# Tuning a minibinder against an HPt domain protein

The target is an HPt (histidine phosphotransfer) domain-containing protein from Candidatus Lambdaproteobacteria.

Target sequence: MTVNKEEILSGIADAAERMGLETEDLISMIDEVLDDCINKVGRMREAAAAQDSAKLSAIGHDIKGSALNYGIVPPSAIAKDIEVRGIAAANRIDELDHLLKLIRGFGISE

The site is mostly helical, with a short loop, and mixes nonpolar side chains with acidic and other polar ones. The binder is an 81-residue minibinder that meets it with helices 3 and 4.

Starting binder: MEEIKEVLELLEKDDSFEDKLKRLRKFKKALKKNGSGSPLIPKVVKLIDLVFNSDPSDREAYFDFLKRILKALLKKEEEEQ

Folding the sequences together gives this model.
Amino acid sequence: MTVNKEEILSGIADAAERMGLETEDLISMIDEVLDDCINKVGRMREAAAAQDSAKLSAIGHDIKGSALNYGIVPPSAIAKDIEVRGIAAANRIDELDHLLKLIRGFGISE
Amino acid sequence: MEEIKEVLELLEKDDSFEDKLKRLRKFKKALKKNGSGSPLIPKVVKLIDLVFNSDPSDREAYFDFLKRILKALLKKEEEEQ
Repeated sequence: MTVNKEEILSGIADAAERMGLETEDLISMIDEVLDDCINKVGRMREAAAAQDSAKLSAIGHDIKGSALNYGIVPPSAIAKDIEVRGIAAANRIDELDHLLKLIRGFGISE
Repeated sequence: MEEIKEVLELLEKDDSFEDKLKRLRKFKKALKKNGSGSPLIPKVVKLIDLVFNSDPSDREAYFDFLKRILKALLKKEEEEQ
């Protein structure tokens, strides 16, 4: 899955509008949120290695909620799939990690 | 802004979600009475309302979001002074 910076910024702007915030209010936090999500993907890999479907699903829920609050939509969709399917979606963990790191590389918070 | 700092302190206490919700509701009421006139107050009230309207399974993520937003708004306000 590929995305560009403008698509991500558009999602952030939409989230800010829904909350009555300016886009700039969210922008400064995006890199930190992405770093947190990337760290949580590390915990997903551990859960998958342990065949712990419930824990994997819980981390998926956590990443989904965190990303969606900031309008970071494409990673949240993958995280939701992992939340719903647990171990059956473990093959998407690498996809989620790659996408989060791709977006992190945009330097949205500078 | 002292009001934002008070909300952050309340959110960081080690207590139950129910107690945090009760304190947030009380604090929202106090913010509306404050009379400071800051344009940040309506934003903070709306963000607190998002927590109350969220599904219970999502509330931890909303508390974290609220804390991050309030810190960012406080930092922005302090830099403009």

All structures and mutation effects here come from computational prediction, not measurement. Each trial is built on, and compared with, the parent sequence, meaning the best design so far. Mutations are always in the binder, and target residues are labelled as such.

## Helix 4 and the target's acidic residues

Trial 1 makes Leu73Lys and Lys76Tyr. Leu73 only grazes target Asp25, while Lys76 forms a salt bridge with it. The variant should bind less tightly than the parent sequence. No reliable pose emerges, but losing the charge pair is a plausible cause.

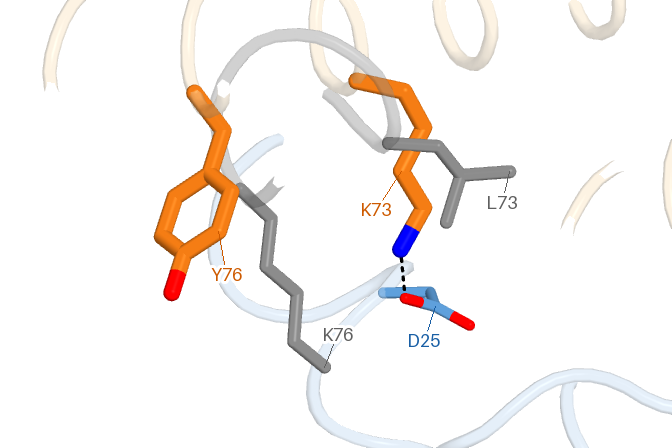
Leu73Lys and Lys76Tyr beside target Asp25, with old side chains in gray, new ones in orange and the target's residues in blue. Dashes in these pictures mark polar contacts in a single prediction; only those that persist from model to model count as bonds in the text.

Trial 2 combines Lys46Tyr, Arg68Glu and Leu73Phe. Lys46 rests on target Met19 and Gly20, Arg68 forms salt bridges with target Glu32 and Asp36, and Leu73 brushes target Asp25. These mutations are expected to weaken binding. The binder cannot be placed with confidence, possibly because Glu68 would face two like charges.

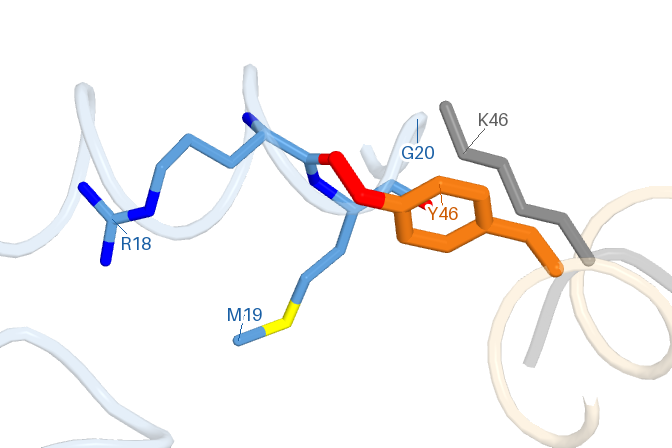
Lys46Tyr with target Arg18, Met19 and Gly20.

Trial 3 makes Ser57Asp, Phe65Gln and Lys76Glu. Ser57 has a backbone hydrogen bond with target His61, Phe65 lies against target Met19, Leu26, Asn69 and Tyr70, and Lys76 pairs with target Asp25. With these in place, the binder is predicted to underperform the parent sequence. Its pose is uncertain. Either a polar amide in a largely nonpolar pocket or the charge reversal at 76 could be responsible.

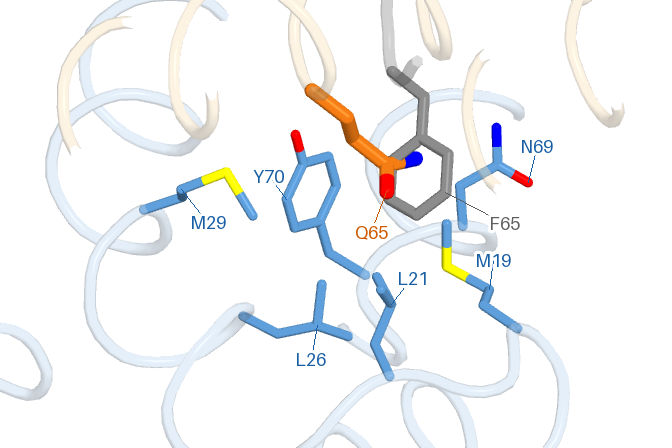
Phe65Gln among target Met19, Leu21, Leu26, Met29, Asn69 and Tyr70.

Trial 4 brings Phe52Met, Ala61Ser and Ala72Leu. Phe52 has no consistent target contact, Ala61 skims target Gly65, Ser66 and Asn69, and Ala72 sits on target Met29. There is reason to expect stronger binding, and this becomes the parent sequence. Ser61 meets target Gly65 and makes a backbone hydrogen bond with target Asn69. Leu72 covers target Asp25 as well as Met29, although Lys43 loses its salt bridge to that aspartate. Fuller packing probably helps, but the mutations' effects cannot be separated.

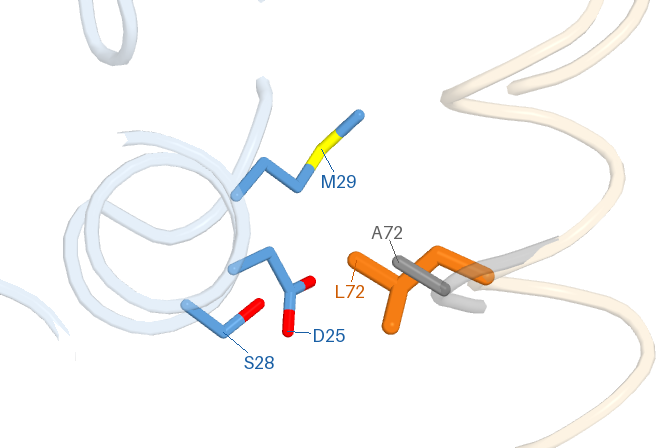
Ala72Leu with target Asp25, Ser28 and Met29.

## Helices 3 and 4 around the target's loop

Trial 5 pairs Lys46Arg with Leu72Phe. Lys46 touches target Met19, and Leu72 lies over target Asp25 and Met29. The variant should bind about as well as the parent sequence, which is retained. Arg46 hydrogen-bonds to the backbone of target Arg18 and contacts target Met19 and Gly20, while Phe72 keeps leucine's partners. Arg68 gains a hydrogen bond to target Tyr70, but Phe65 leaves target Leu26, so gains and losses may cancel.

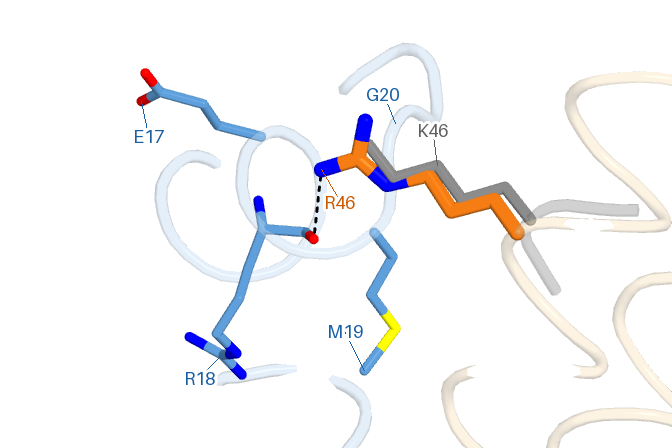
Lys46Arg alongside target Glu17, Arg18, Met19 and Gly20.

Trial 6 makes Lys43Tyr and Leu72Ile. Lys43 just reaches target Gly20 and Glu22, and Leu72 covers target Asp25 and Met29. The pair is expected to weaken binding sharply. There is no dependable pose to inspect. Isoleucine branches close to the backbone and may suit this helix less than leucine or phenylalanine, but Tyr43 could equally be the cause.

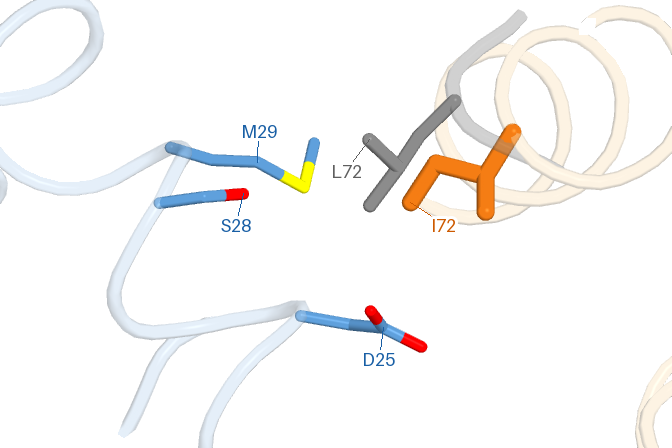
Leu72Ile, overlaid on the parent's pose, with target Asp25, Ser28 and Met29.

Trial 7 tests Leu47Tyr and Ser61Thr. Leu47 leans on target Leu21, and Ser61 engages target Gly65 and Asn69. With both in place, the binder roughly matches the parent sequence in predicted binding, and neither is kept. The pose shifts, with hydrogen bonds from Tyr47 to target Asp25 and from Thr61 to target Asn69, and Lys43 pairing with target Glu22 and Asp25. Lys46 and Leu50 come off target Met19, suggesting an even trade of packing for polar contacts.

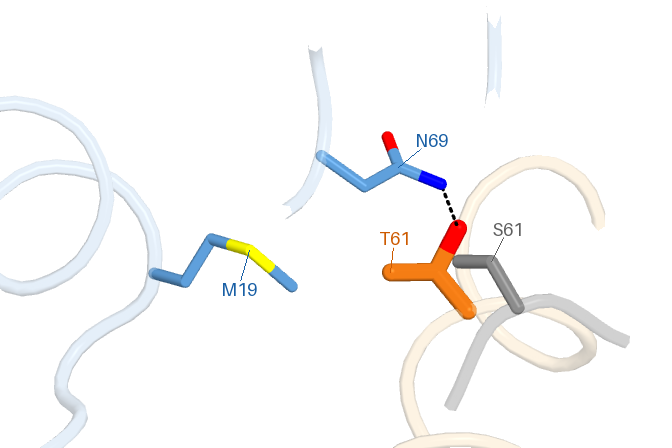
Ser61Thr near target Met19 and Asn69, with the old binder overlaid on the new pose.

Trial 8 makes Lys46His and Tyr62Leu. Lys46 contacts target Met19, while Tyr62 hardly reaches target Asn69. There is reason to expect much stronger binding, and both mutations carry forward. His46 stays on target Met19 and hydrogen-bonds to the backbone of target Arg18. Leu62 makes only glancing contacts, and Phe65 picks up target Leu21. Arg46 makes a similar hydrogen bond in trial 5 without a net gain, so histidine's more rigid side chain or repacking around Leu62 may matter more than the bond itself.

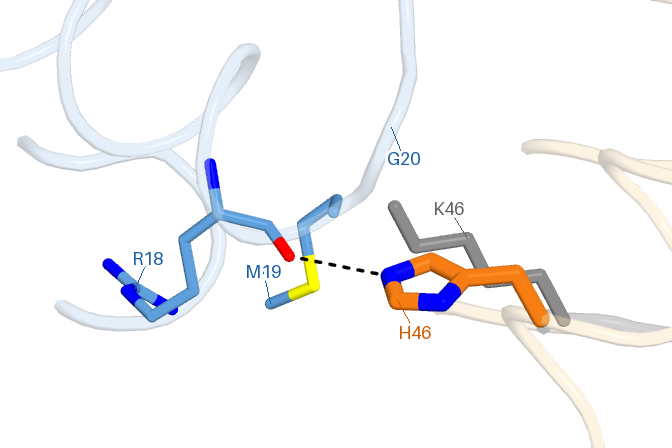
Lys46His with target Arg18, Met19 and Gly20.

## The middle of helix 4

Trial 9 introduces Leu47Arg, Ile69Lys and Leu72His. Leu47 touches target Leu21, Ile69 target Leu21 and Met29, and Leu72 target Asp25 and Met29. The variant should bind far less tightly than the parent sequence. The prediction settles on no clear arrangement. Burying charged or polar groups against leucine and methionine likely strips them of water with little in return.

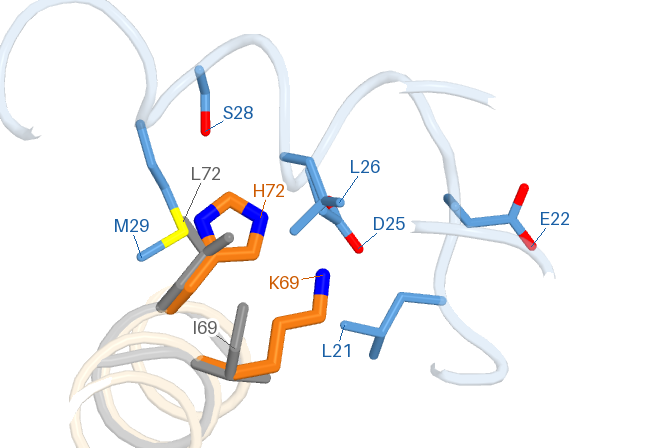
Ile69Lys and Leu72His, overlaid on the parent's pose, near target Leu21, Asp25, Leu26 and Met29.

Trial 10 makes Lys13Ser, Asp58Glu and Ile69Ala. Neither Lys13, in a loop, nor Asp58 holds a steady target contact in this parent, while Ile69 presses on target Leu21 and Met29. The set is expected to improve binding, and it is adopted. Ser13 and Glu58 make no lasting contact, Ala69 only grazes isoleucine's partners, and Leu47 leaves target Leu21. However, Arg68 now lies against target Val33 and Tyr70 and hydrogen-bonds to the latter. A smaller residue at 69 may let its neighbour settle in, though that mutation is not tested alone.

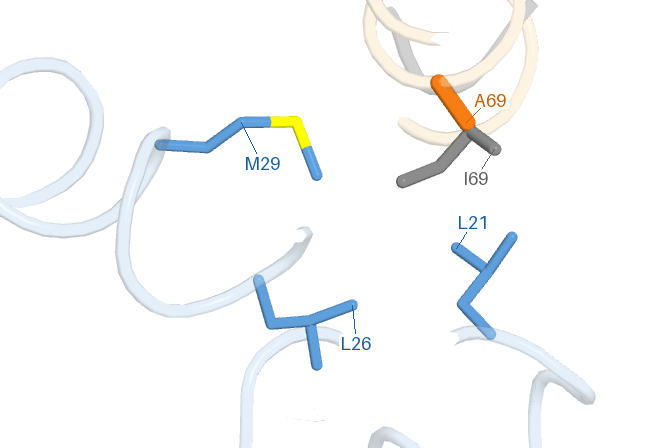
Ile69Ala facing target Leu21, Leu26 and Met29.

Trial 11 pairs Lys43Arg with Arg68Tyr. Lys43 now forms a salt bridge with target Glu32's fellow acid in the loop, target Glu22. Arg68 spans target Met29, Val33 and Tyr70 while pairing with target Glu32 and Asp36. With these mutations, the binder is predicted to fall far short of the parent sequence. Tyr68 keeps much of the packing and hydrogen-bonds to target Asp36, but forms no salt bridges. The pose shifts, Arg43 moves to target Asp25 and Ser28, and His46 loses target Arg18 and Met19. As in trial 2, the acids seem to favor a positive charge at 68.

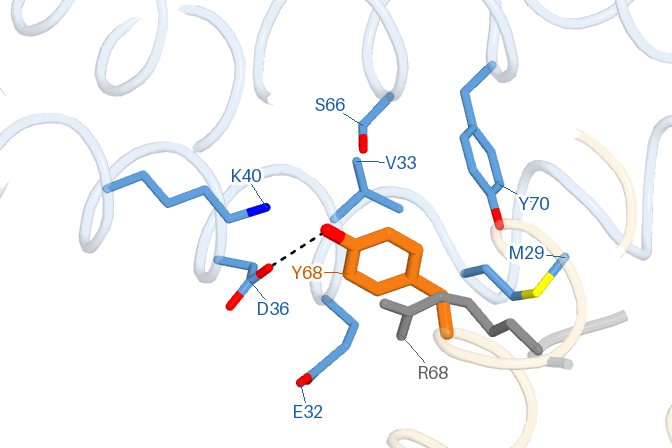
Arg68Tyr with target Met29, Glu32, Val33, Asp36 and Tyr70.

## The pocket between target Met19 and Tyr70

Trial 12 makes Glu9Lys, Ser61Asn and Phe65Val. Glu9, on helix 1, has no steady target contact. Ser61 touches target Gly65 and hydrogen-bonds to target Asn69, and Phe65 nestles among target Met19, Leu21, Leu26, Asn69 and Tyr70. There is reason to expect much weaker binding. Lys9 stays out of contact, Asn61 loses the hydrogen bonds, and Val65 misses both target leucines. His46 also loses its bond to target Arg18. An underfilled pocket and lost polar contacts probably both contribute.

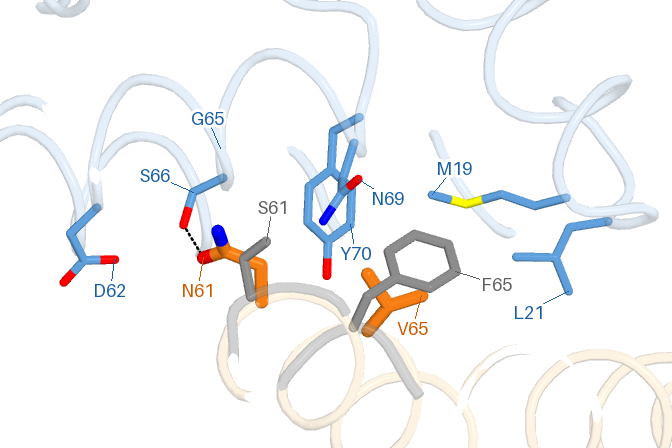
Phe65Val and Ser61Asn with target Met19, Leu21, Gly65, Asn69 and Tyr70.

Trial 13 combines Phe65Met and Arg68Leu, replacing the ring in that pocket and the partner of target Glu32 and Asp36. This is expected to weaken binding greatly. No trustworthy pose results. Leucine cannot form salt bridges, and flexible methionine may be a poor substitute for a flat ring.

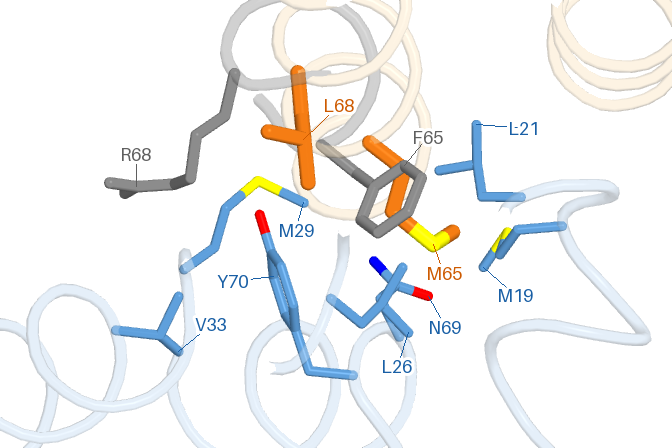
Arg68Leu and Phe65Met, overlaid on the parent's pose, near target Met19, Met29, Val33 and Tyr70.

Trial 14 makes Leu47Tyr and Phe65Leu. Leu47 now rests on target Met19, which also lines the pocket around Phe65. With both in place, the binder is predicted to trail the parent sequence by a wide margin. Its placement is unresolved. Since Tyr47 is tolerated in trial 7, albeit in another background, suspicion falls mainly on losing the ring at 65.

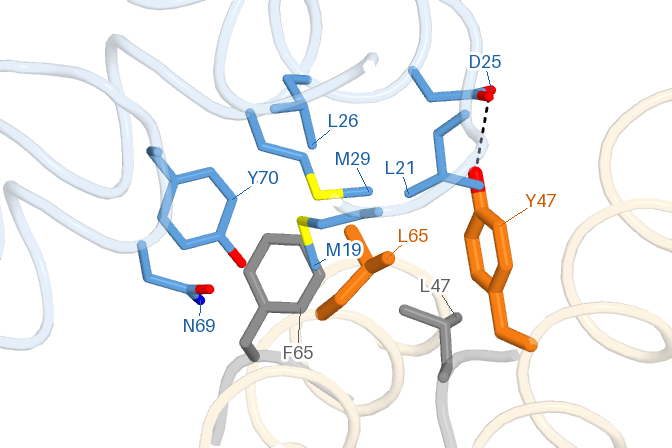
Phe65Leu and Leu47Tyr with target Met19, Leu21, Asp25 and Tyr70.

## The interface flanks and the helices behind them

Trial 15 tests Leu50Phe and Leu72Pro. Leu50 contacts target Met19, and Leu72 covers target Asp25 and Met29. The variant should bind much less tightly than the parent sequence. Phe50 keeps its contact, but Pro72 scarcely reaches target Met29, and Leu73 loses its packing against target Leu21. Proline lacks the backbone NH that a helix uses for hydrogen bonding, so it probably distorts helix 4 as well as covering less surface.

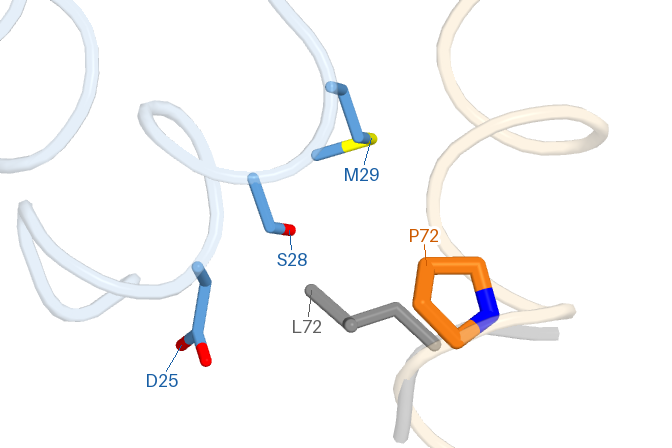
Leu72Pro with target Asp25, Ser28 and Met29.

Trial 16 makes Leu50Phe, Phe65Met and Leu73Phe. Leu50 touches target Met19, Phe65 fills its pocket, and Leu73 meets target Leu21. These mutations are expected to weaken binding substantially. Phe50 stays on target Met19, Met65 retains only target Met19 and Tyr70, and Phe73 merely brushes target Leu21 and Asp25. Arg68 also loses target Met29 and its hydrogen bond to target Tyr70. Poorer filling of the pocket is again a likely contributor.

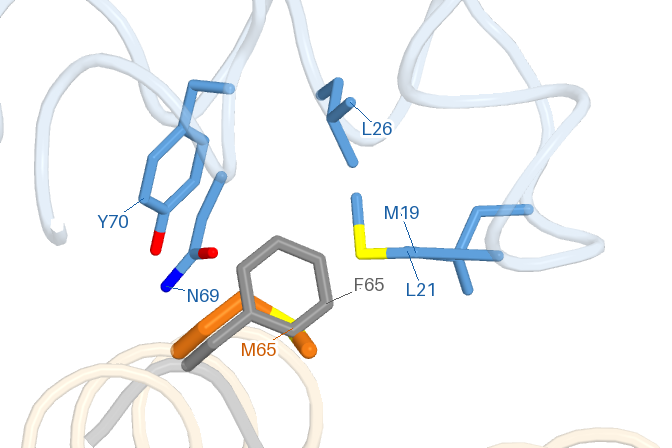
Phe65Met among target Met19, Leu21, Leu26, Asn69 and Tyr70.

Trial 17 makes Phe27Leu in helix 2 and Val51Ile in helix 3, where neither old residue has a steady target contact. There is reason to expect that the pair makes binding stronger, and it is kept. The new residues also stay off the target, while Lys43 gains contact with target Leu21 and Leu73 loses it. These contacts do not explain the gain, which might come from packing within the binder.

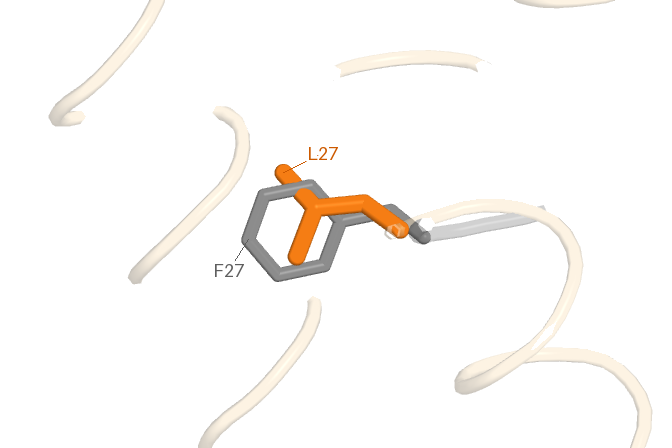
Phe27Leu, with no target residue close enough to be drawn.

## What this target wants from a binder

The best design overall comes from trial 17 and is predicted to bind far better than the start, with a confidently modelled interface. It carries Lys13Ser, Phe27Leu, Lys46His, Val51Ile, Phe52Met, Asp58Glu, Ala61Ser, Tyr62Leu, Ile69Ala and Ala72Leu.

Final binder: MEEIKEVLELLESDDSFEDKLKRLRKLKKALKKNGSGSPLIPKVVHLIDLIMNSDPSERESLFDFLKRALKLLLKKEEEEQ

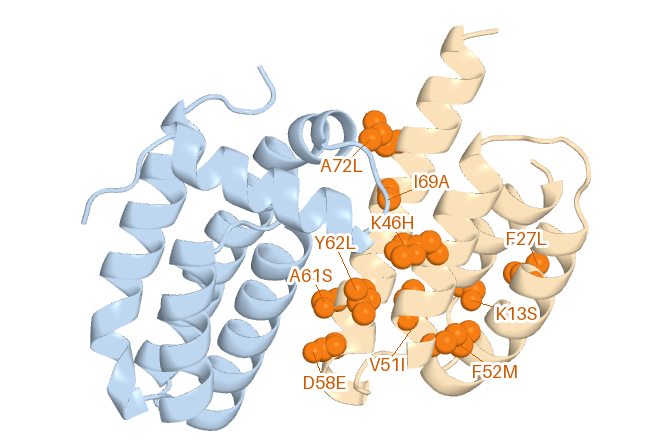
The whole final complex, with the target in pale blue, the binder in pale orange and side chains that differ from the start as orange spheres.

On helix 4, the predictions favor phenylalanine at 65, filling the pocket between target Met19 and Tyr70, and arginine at 68, which both packs against the target and pairs with its Glu32 and Asp36. Around these, the favored designs have a small serine at 61 bonding to target Asn69, alanine at 69, leucine at 72 over target Met29, and lysine at 76 opposite target Asp25. On helix 3, they have histidine at 46 bonding to the backbone of target Arg18, with leucines at 47 and 50 covering the patch formed by target Met19 and Leu21.

The predictions disfavor nonaromatic replacements at 65, loss of positive charge at 68 or 76, charged residues against the nonpolar patch, and proline at 72. Because every trial changes several residues together, each of these preferences remains an inference.